Scientist: The target is a CSD domain-containing protein: MPSYGMVKWFDGRKGFGFIEKEDGSGDVFVHFTDLVGDGYRSLQEGDKVKFEITNSPKGEKASQVERVL

The starting antibody Fv is: VH: QVQLQESGPGLVKPSETLSLTCTVSGGSITNSLWSWIRQPPGKGLEWIGYIYGPIFQNYNPSLKSRVTISVDTAKNQFSLNLNSVTAADTAVYYCARASMDRLGGSRTITGLDVWGQGTPVTVSS VL: DIVMTQSPLSLPVTPGEPASMSCRSSQSVLDSNGYNFLDWYLQKPGQSPQLLIYLNRPANSGVSDRFSGSGSGTNFTLKISRVEAEDVGVYYCMQNLSEDFTFGPGTKVDIK

Modelled complex:
Amino acid sequence: MPSYGMVKWFDGRKGFGFIEKEDGSGDVFVHFTDLVGDGYRSLQEGDKVKFEITNSPKGEKASQVERVL
Amino acid sequence: QVQLQESGPGLVKPSETLSLTCTVSGGSITNSLWSWIRQPPGKGLEWIGYIYGPIFQNYNPSLKSRVTISVDTAKNQFSLNLNSVTAADTAVYYCARASMDRLGGSRTITGLDVWGQGTPVTVSS
Amino acid sequence: DIVMTQSPLSLPVTPGEPASMSCRSSQSVLDSNGYNFLDWYLQKPGQSPQLLIYLNRPANSGVSDRFSGSGSGTNFTLKISRVEAEDVGVYYCMQNLSEDFTFGPGTKVDIK
Repeated sequence: MPSYGMVKWFDGRKGFGFIEKEDGSGDVFVHFTDLVGDGYRSLQEGDKVKFEITNSPKGEKASQVERVL
Repeated sequence: QVQLQESGPGLVKPSETLSLTCTVSGGSITNSLWSWIRQPPGKGLEWIGYIYGPIFQNYNPSLKSRVTISVDTAKNQFSLNLNSVTAADTAVYYCARASMDRLGGSRTITGLDVWGQGTPVTVSS
Repeated sequence: DIVMTQSPLSLPVTPGEPASMSCRSSQSVLDSNGYNFLDWYLQKPGQSPQLLIYLNRPANSGVSDRFSGSGSGTNFTLKISRVEAEDVGVYYCMQNLSEDFTFGPGTKVDIK
């Protein structure tokens, strides 16, 4: 089951940011290497995205992150 | 108006864990990046790491195996733990805020704009 | 790893005269939009560091217009147009383009 959210901010220079989860459960970390797609791999504040949540010893992170309409 | 204050023991024995806390006043700890920096006696500044929220930390590669930075939002504090200390870890430790600015349509991390006064830590038996 | 170097390491100055110091990075800190991710900090004797310059520009209105940053990419200069006694201290450059912040070794400015 994919999760949905909106990009809260993304630092395109450092290649990371945070997604505000749609269900109100808080923010999740995203790194540019976890973005799906070709070409320019970045996000903009306000982008709507779908993603999978992966857990790590340091907390949640987003994977398979993809913009949606 | 944001102010930062370091606290913790000034003397730590070798091989033990150095634990410091930074208290944030005049602003909220949420939605900012918070950093630790140290300065050995008579030497330059060394960045230790930063944290944003409970899930994103980034550390100086030379210290990464021994360092943990954490946030306590309820207390408006963030902390440094440095394991297995030696005399080389003797330094003044500073906490600081990394500011964020909007550049060319995106938010980015910029300079360390607010600093604590620093707390000296000596590692000695 | 981006290595930062500064020269000179010690800079004796005379009040009223101009002064300048250099910072070099081992890799460019210029981003694709033309911003140089280079800061300058001043640590006065007995004090915490303070941000003077970020993005190679004055940090805010509280920083004297006597300080200016110039250069791009890998070579940067901090200039003080007229040195004052309160300018004594150690000046550090720092890059923040990469995920890791890296300070230079510092330039110690003292009155002759």

What does the site look like?

Colleague: Its strands display the aromatic residues Trp9, Phe16, Phe18 and Phe29, with charged Asp11, Arg13, Lys14, Glu45 and Lys58 around them. Target residues carry no prefix, while H: and L: mark the binder's heavy and light chains, each numbered sequentially. All structures and binding effects here are computed, not measured.

Scientist: What would you expect from H:Phe56Ile?

Colleague: Roughly unchanged binding. In CDR-H2, the phenylalanine lies against Phe16, Phe18 and Phe29. Isoleucine keeps Phe16 and Phe29, and L:Glu99 gains a backbone hydrogen bond with Lys14. A smaller hydrophobic group seems adequate here. The parent sequence, our best so far, stays as it is.

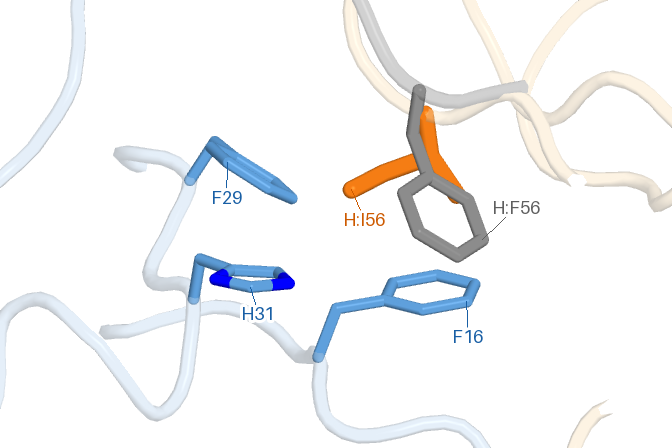
H:Phe56Ile near Phe16, Phe29 and His31, with the old side chain gray and overlaid on the new pose, the new one orange and target residues blue. In every panel, a dashed line is a polar contact in that particular model; the text goes by what most predictions agree on, which may be fewer bonds.

Scientist: How does H:Tyr52Leu fare against the parent sequence?

Colleague: About equally in the predictions, so it isn't kept. This CDR-H2 tyrosine hydrogen-bonds to Trp9 and packs against Trp9 and Phe18. Leucine gives up the bond but touches all four aromatics. Elsewhere, H:Asn31 gains a hydrogen bond to Asp27 and H:Ile109 loses Phe16, so the changes may cancel.

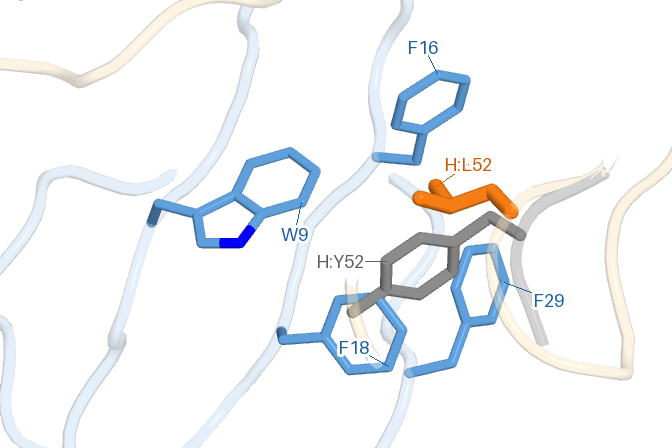
H:Tyr52Leu, old overlaid on new, with Trp9, Phe16, Phe18 and Phe29.

Scientist: Does H:Ile109Phe improve affinity?

Colleague: Yes, predicted affinity improves greatly, and this becomes the parent sequence. In CDR-H3, isoleucine touches Lys14 and Phe16 and makes a backbone hydrogen bond with Asp11. Phenylalanine packs against Trp9, Asp11 and Phe16, with backbone bonds to both Asp11 and Arg13. The ring probably fills the space by the aromatics better and seats the loop for that extra bond.

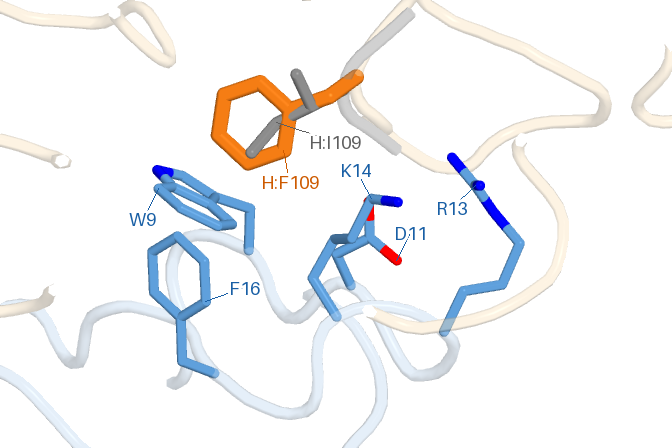
H:Ile109Phe with Trp9, Asp11, Arg13, Lys14 and Phe16.

Scientist: Is H:Ile55Tyr worth pursuing?

Colleague: Not for binding, which is predicted to stay level. In the current parent sequence, this CDR-H2 isoleucine rests on Phe29, Lys58, Gly59 and Lys61. Tyrosine contacts Phe18 and Phe29 instead, apparently an even trade.

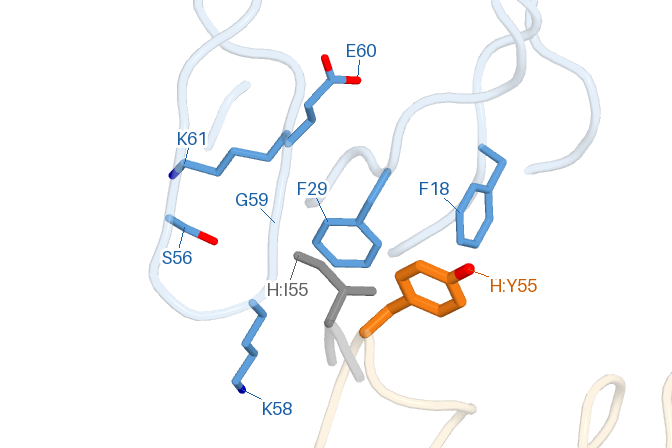
H:Ile55Tyr with Phe18, Phe29, Lys58, Gly59 and Lys61.

Scientist: Would you keep L:Phe37Leu or drop it?

Colleague: Drop it; modelled binding suffers. Both side chains meet Arg13 from CDR-L1, but with leucine, L:Asn96 loses a hydrogen bond to that arginine, although H:Thr108 gains packing against it. An aromatic face can stack on arginine's flat, charged end, and losing that option may loosen Arg13.

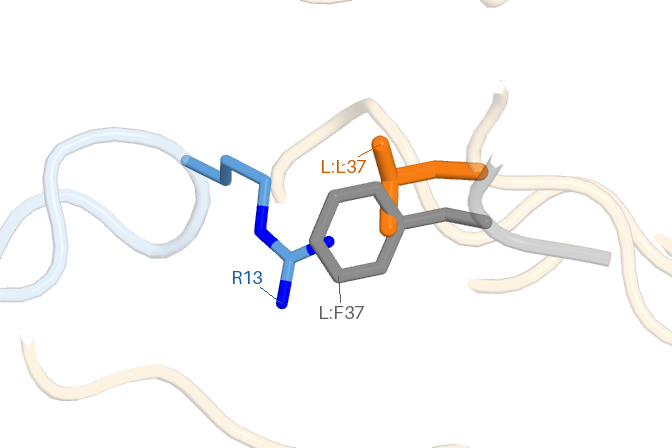
L:Phe37Leu beside Arg13.

Scientist: Is the H:Gln57Asp variant a better binder than the parent sequence?

Colleague: No, they're predicted to be on par, so glutamine stays. It only grazes Lys58 from CDR-H2, whereas aspartate forms a salt bridge with it, and L:Glu99 picks up contact with Lys14. Pairing charges costs them some hydration, which may offset the attraction.

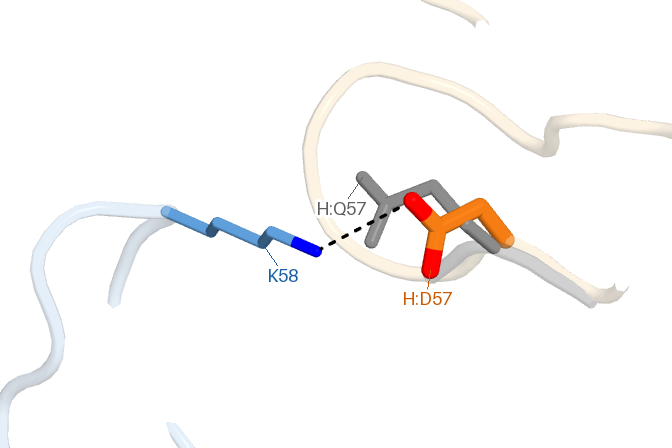
H:Gln57Asp beside Lys58.

Scientist: What would you expect from H:Tyr52Leu now that H:Phe109 is present?

Colleague: Expect much weaker binding, so tyrosine stays. It now packs against Trp9, Phe16 and Phe18, while leucine reaches Trp9, Phe16 and Phe29. Earlier, leucine held on to Phe18 and was tolerated, so losing that contact may be the cost. A swap's effect can depend on the surrounding sequence.

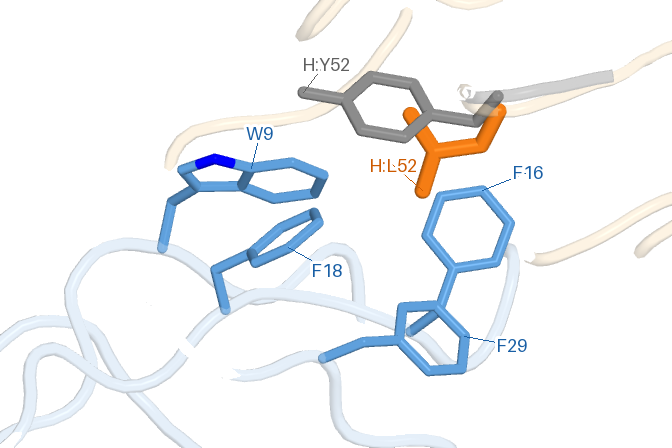
H:Tyr52Leu with Trp9, Phe16, Phe18 and Phe29.

Scientist: How does L:Phe37Trp fare?

Colleague: It fares better in the predictions and becomes the parent sequence, keeping H:Phe109. Tryptophan lies against Arg13 as phenylalanine does, and L:Glu99 gains contact with Lys14. With leucine below phenylalanine and tryptophan above it, the likely explanation is that a broader aromatic face suits the arginine.

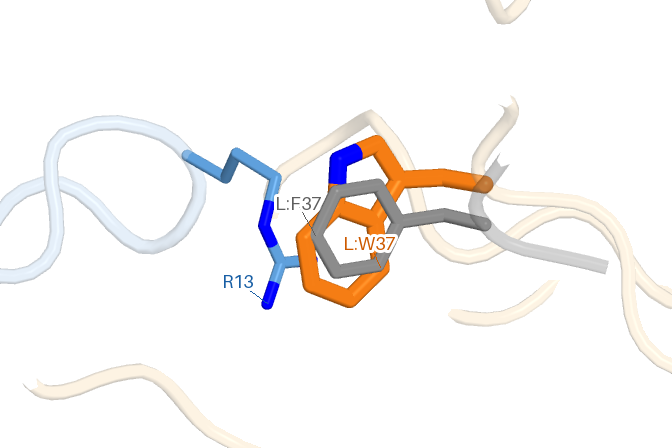
L:Phe37Trp beside Arg13.

Scientist: Does H:Thr108Leu improve affinity?

Colleague: No, computed affinity is steady, and threonine stays. It hydrogen-bonds to Asp11 and Arg13 from CDR-H3, while leucine simply packs against Asp11. Perhaps that packing compensates, or the bonds add little because H:Phe109 also engages both residues.

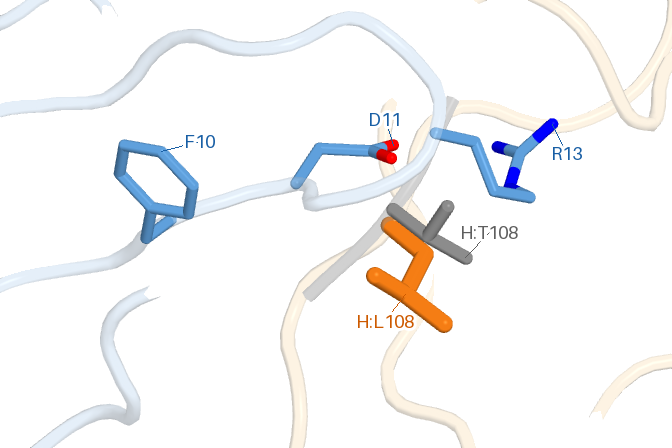
H:Thr108Leu with Phe10, Asp11 and Arg13.

Scientist: Is L:Glu99Ile worth pursuing?

Colleague: Not for binding; the prediction is unchanged. This CDR-L3 glutamate leans on Lys14, and isoleucine only brushes Arg13 and Lys14. Despite its charge, the glutamate makes no salt bridge here, so there may be little to lose.

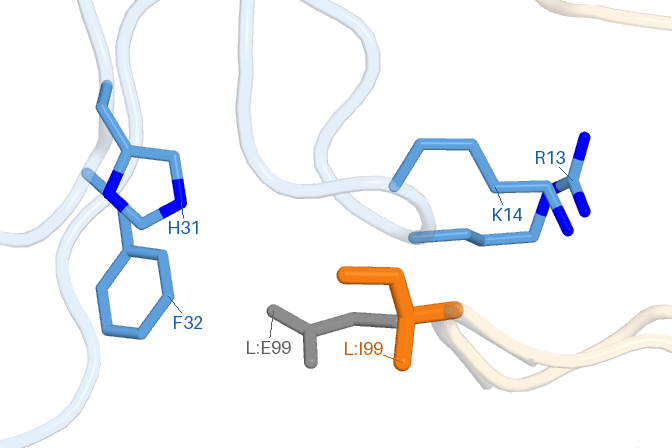
L:Glu99Ile with Arg13, Lys14, His31 and Phe32.

Scientist: Would you keep L:Asn33Lys or drop it?

Colleague: Either way, predicted binding doesn't shift, so the parent sequence stands. Neither side chain at this CDR-L1 position makes lasting contact with the target, which probably leaves the new charge facing water.

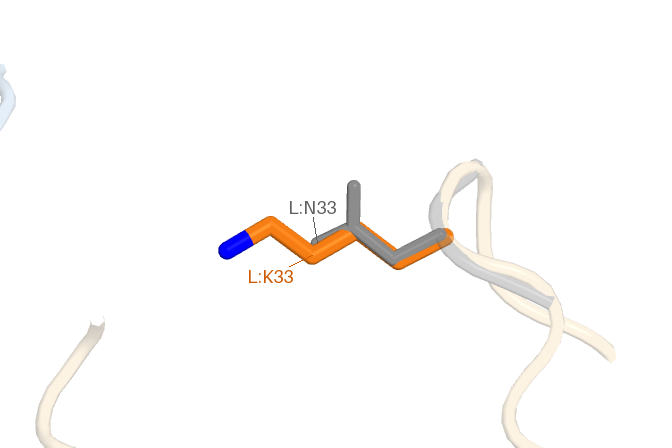
L:Asn33Lys, with no target residue close enough to be drawn.

Scientist: With L:Trp37 in place, is the H:Gln57Asp variant a better binder?

Colleague: No, they're on par in the model again. This time glutamine already hydrogen-bonds to Lys58, and aspartate substitutes a salt bridge. Neither background rewards that charge pair, so glutamine remains.

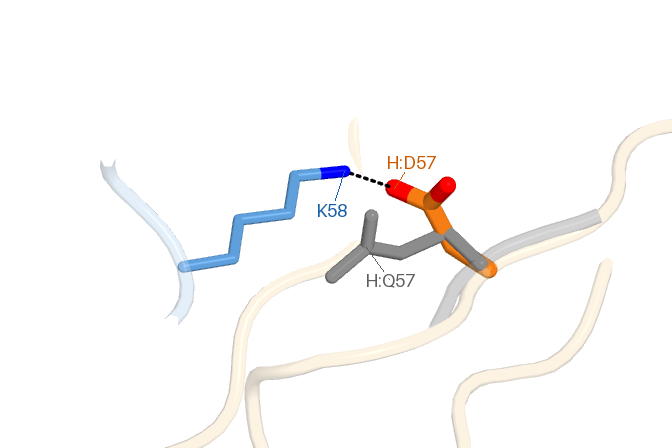
H:Gln57Asp beside Lys58.

Scientist: What would you expect from H:Leu33Trp?

Colleague: Much weaker binding, most likely, so leucine stays. It fits against Lys14 and Phe16 from CDR-H1. With tryptophan, no reliable bound arrangement emerges, so its contacts are unknown. The large ring may not fit, but that is an inference.

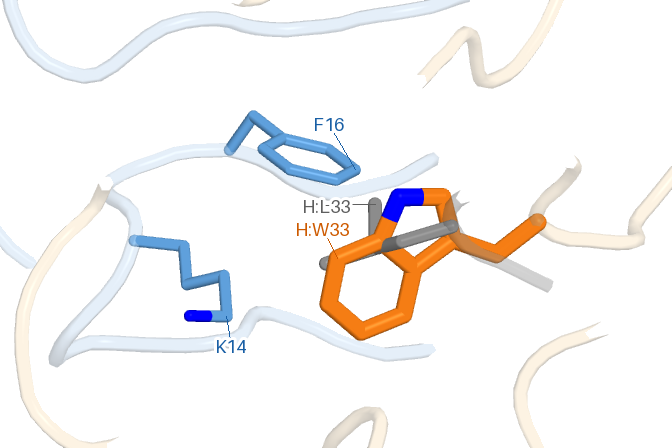
H:Leu33Trp with Lys14 and Phe16.

Scientist: How does L:Ser98Asp fare?

Colleague: About equally, by prediction, and it isn't carried forward. Both residues make a backbone hydrogen bond with Lys14 from CDR-L3, which may explain why the side chain matters little. H:Arg107 also gains a bond to the backbone of Lys8, without evident benefit.

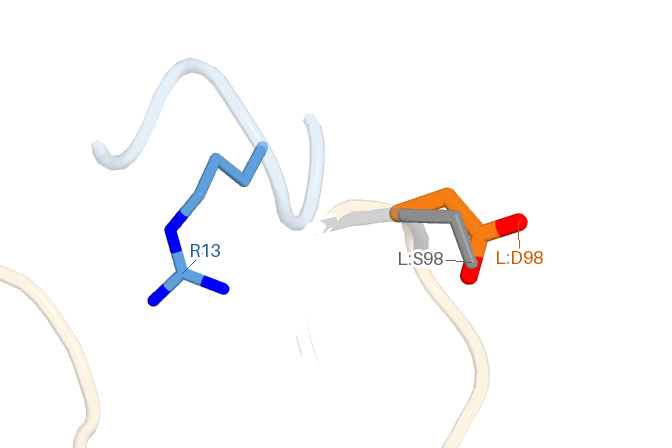
L:Ser98Asp near Arg13.

Scientist: Does H:Arg107Lys improve affinity?

Colleague: No, predicted affinity holds steady, and arginine stays. In CDR-H3, it lies against Trp9 and forms a salt bridge with Glu45. Lysine keeps only the Trp9 contact. H:Arg102 also pairs with Glu45 in the parent sequence, so the lost bridge may be redundant.

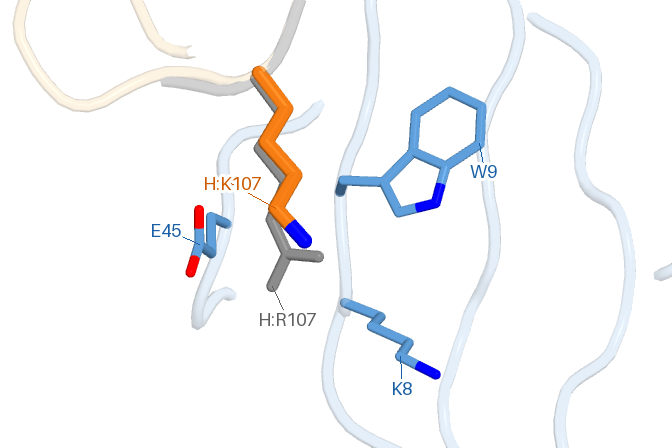
H:Arg107Lys with Lys8, Trp9 and Glu45.

Scientist: Which design comes out best overall?

Colleague: The one carrying H:Ile109Phe and L:Phe37Trp. It is predicted to bind far better than the starting design, with a confidently modelled interface. Its sequence is: VH: QVQLQESGPGLVKPSETLSLTCTVSGGSITNSLWSWIRQPPGKGLEWIGYIYGPIFQNYNPSLKSRVTISVDTAKNQFSLNLNSVTAADTAVYYCARASMDRLGGSRTFTGLDVWGQGTPVTVSS VL: DIVMTQSPLSLPVTPGEPASMSCRSSQSVLDSNGYNWLDWYLQKPGQSPQLLIYLNRPANSGVSDRFSGSGSGTNFTLKISRVEAEDVGVYYCMQNLSEDFTFGPGTKVDIK

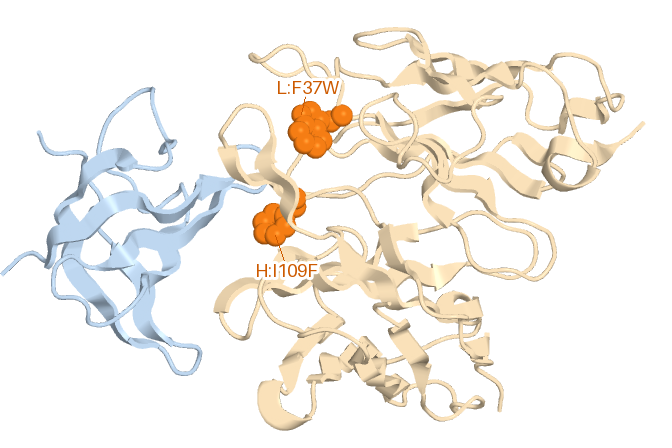
The whole final complex, with the target pale blue, the binder pale orange and side chains that differ from the start as orange spheres.

Scientist: So what does this target want from a binder?

Colleague: The predictions favor well-placed aromatic rings: phenylalanine at H:109 against Trp9 and Phe16, tryptophan at L:37 against Arg13, and tyrosine at H:52 across Trp9, Phe16 and Phe18. H:Leu33, H:Ile55 and H:Phe56 extend the hydrophobic coverage, while L:Asn96 hydrogen-bonds to Arg13 and Lys14.

They disfavor tryptophan at H:33, leucine at L:37 and, once H:Phe109 is present, leucine at H:52. Adding a salt bridge to Lys58 or removing one to Glu45 changes little, as do the swaps at H:108, L:33, L:98 and L:99. The predicted gains come from fitting rings to the target's aromatic patch and to Arg13.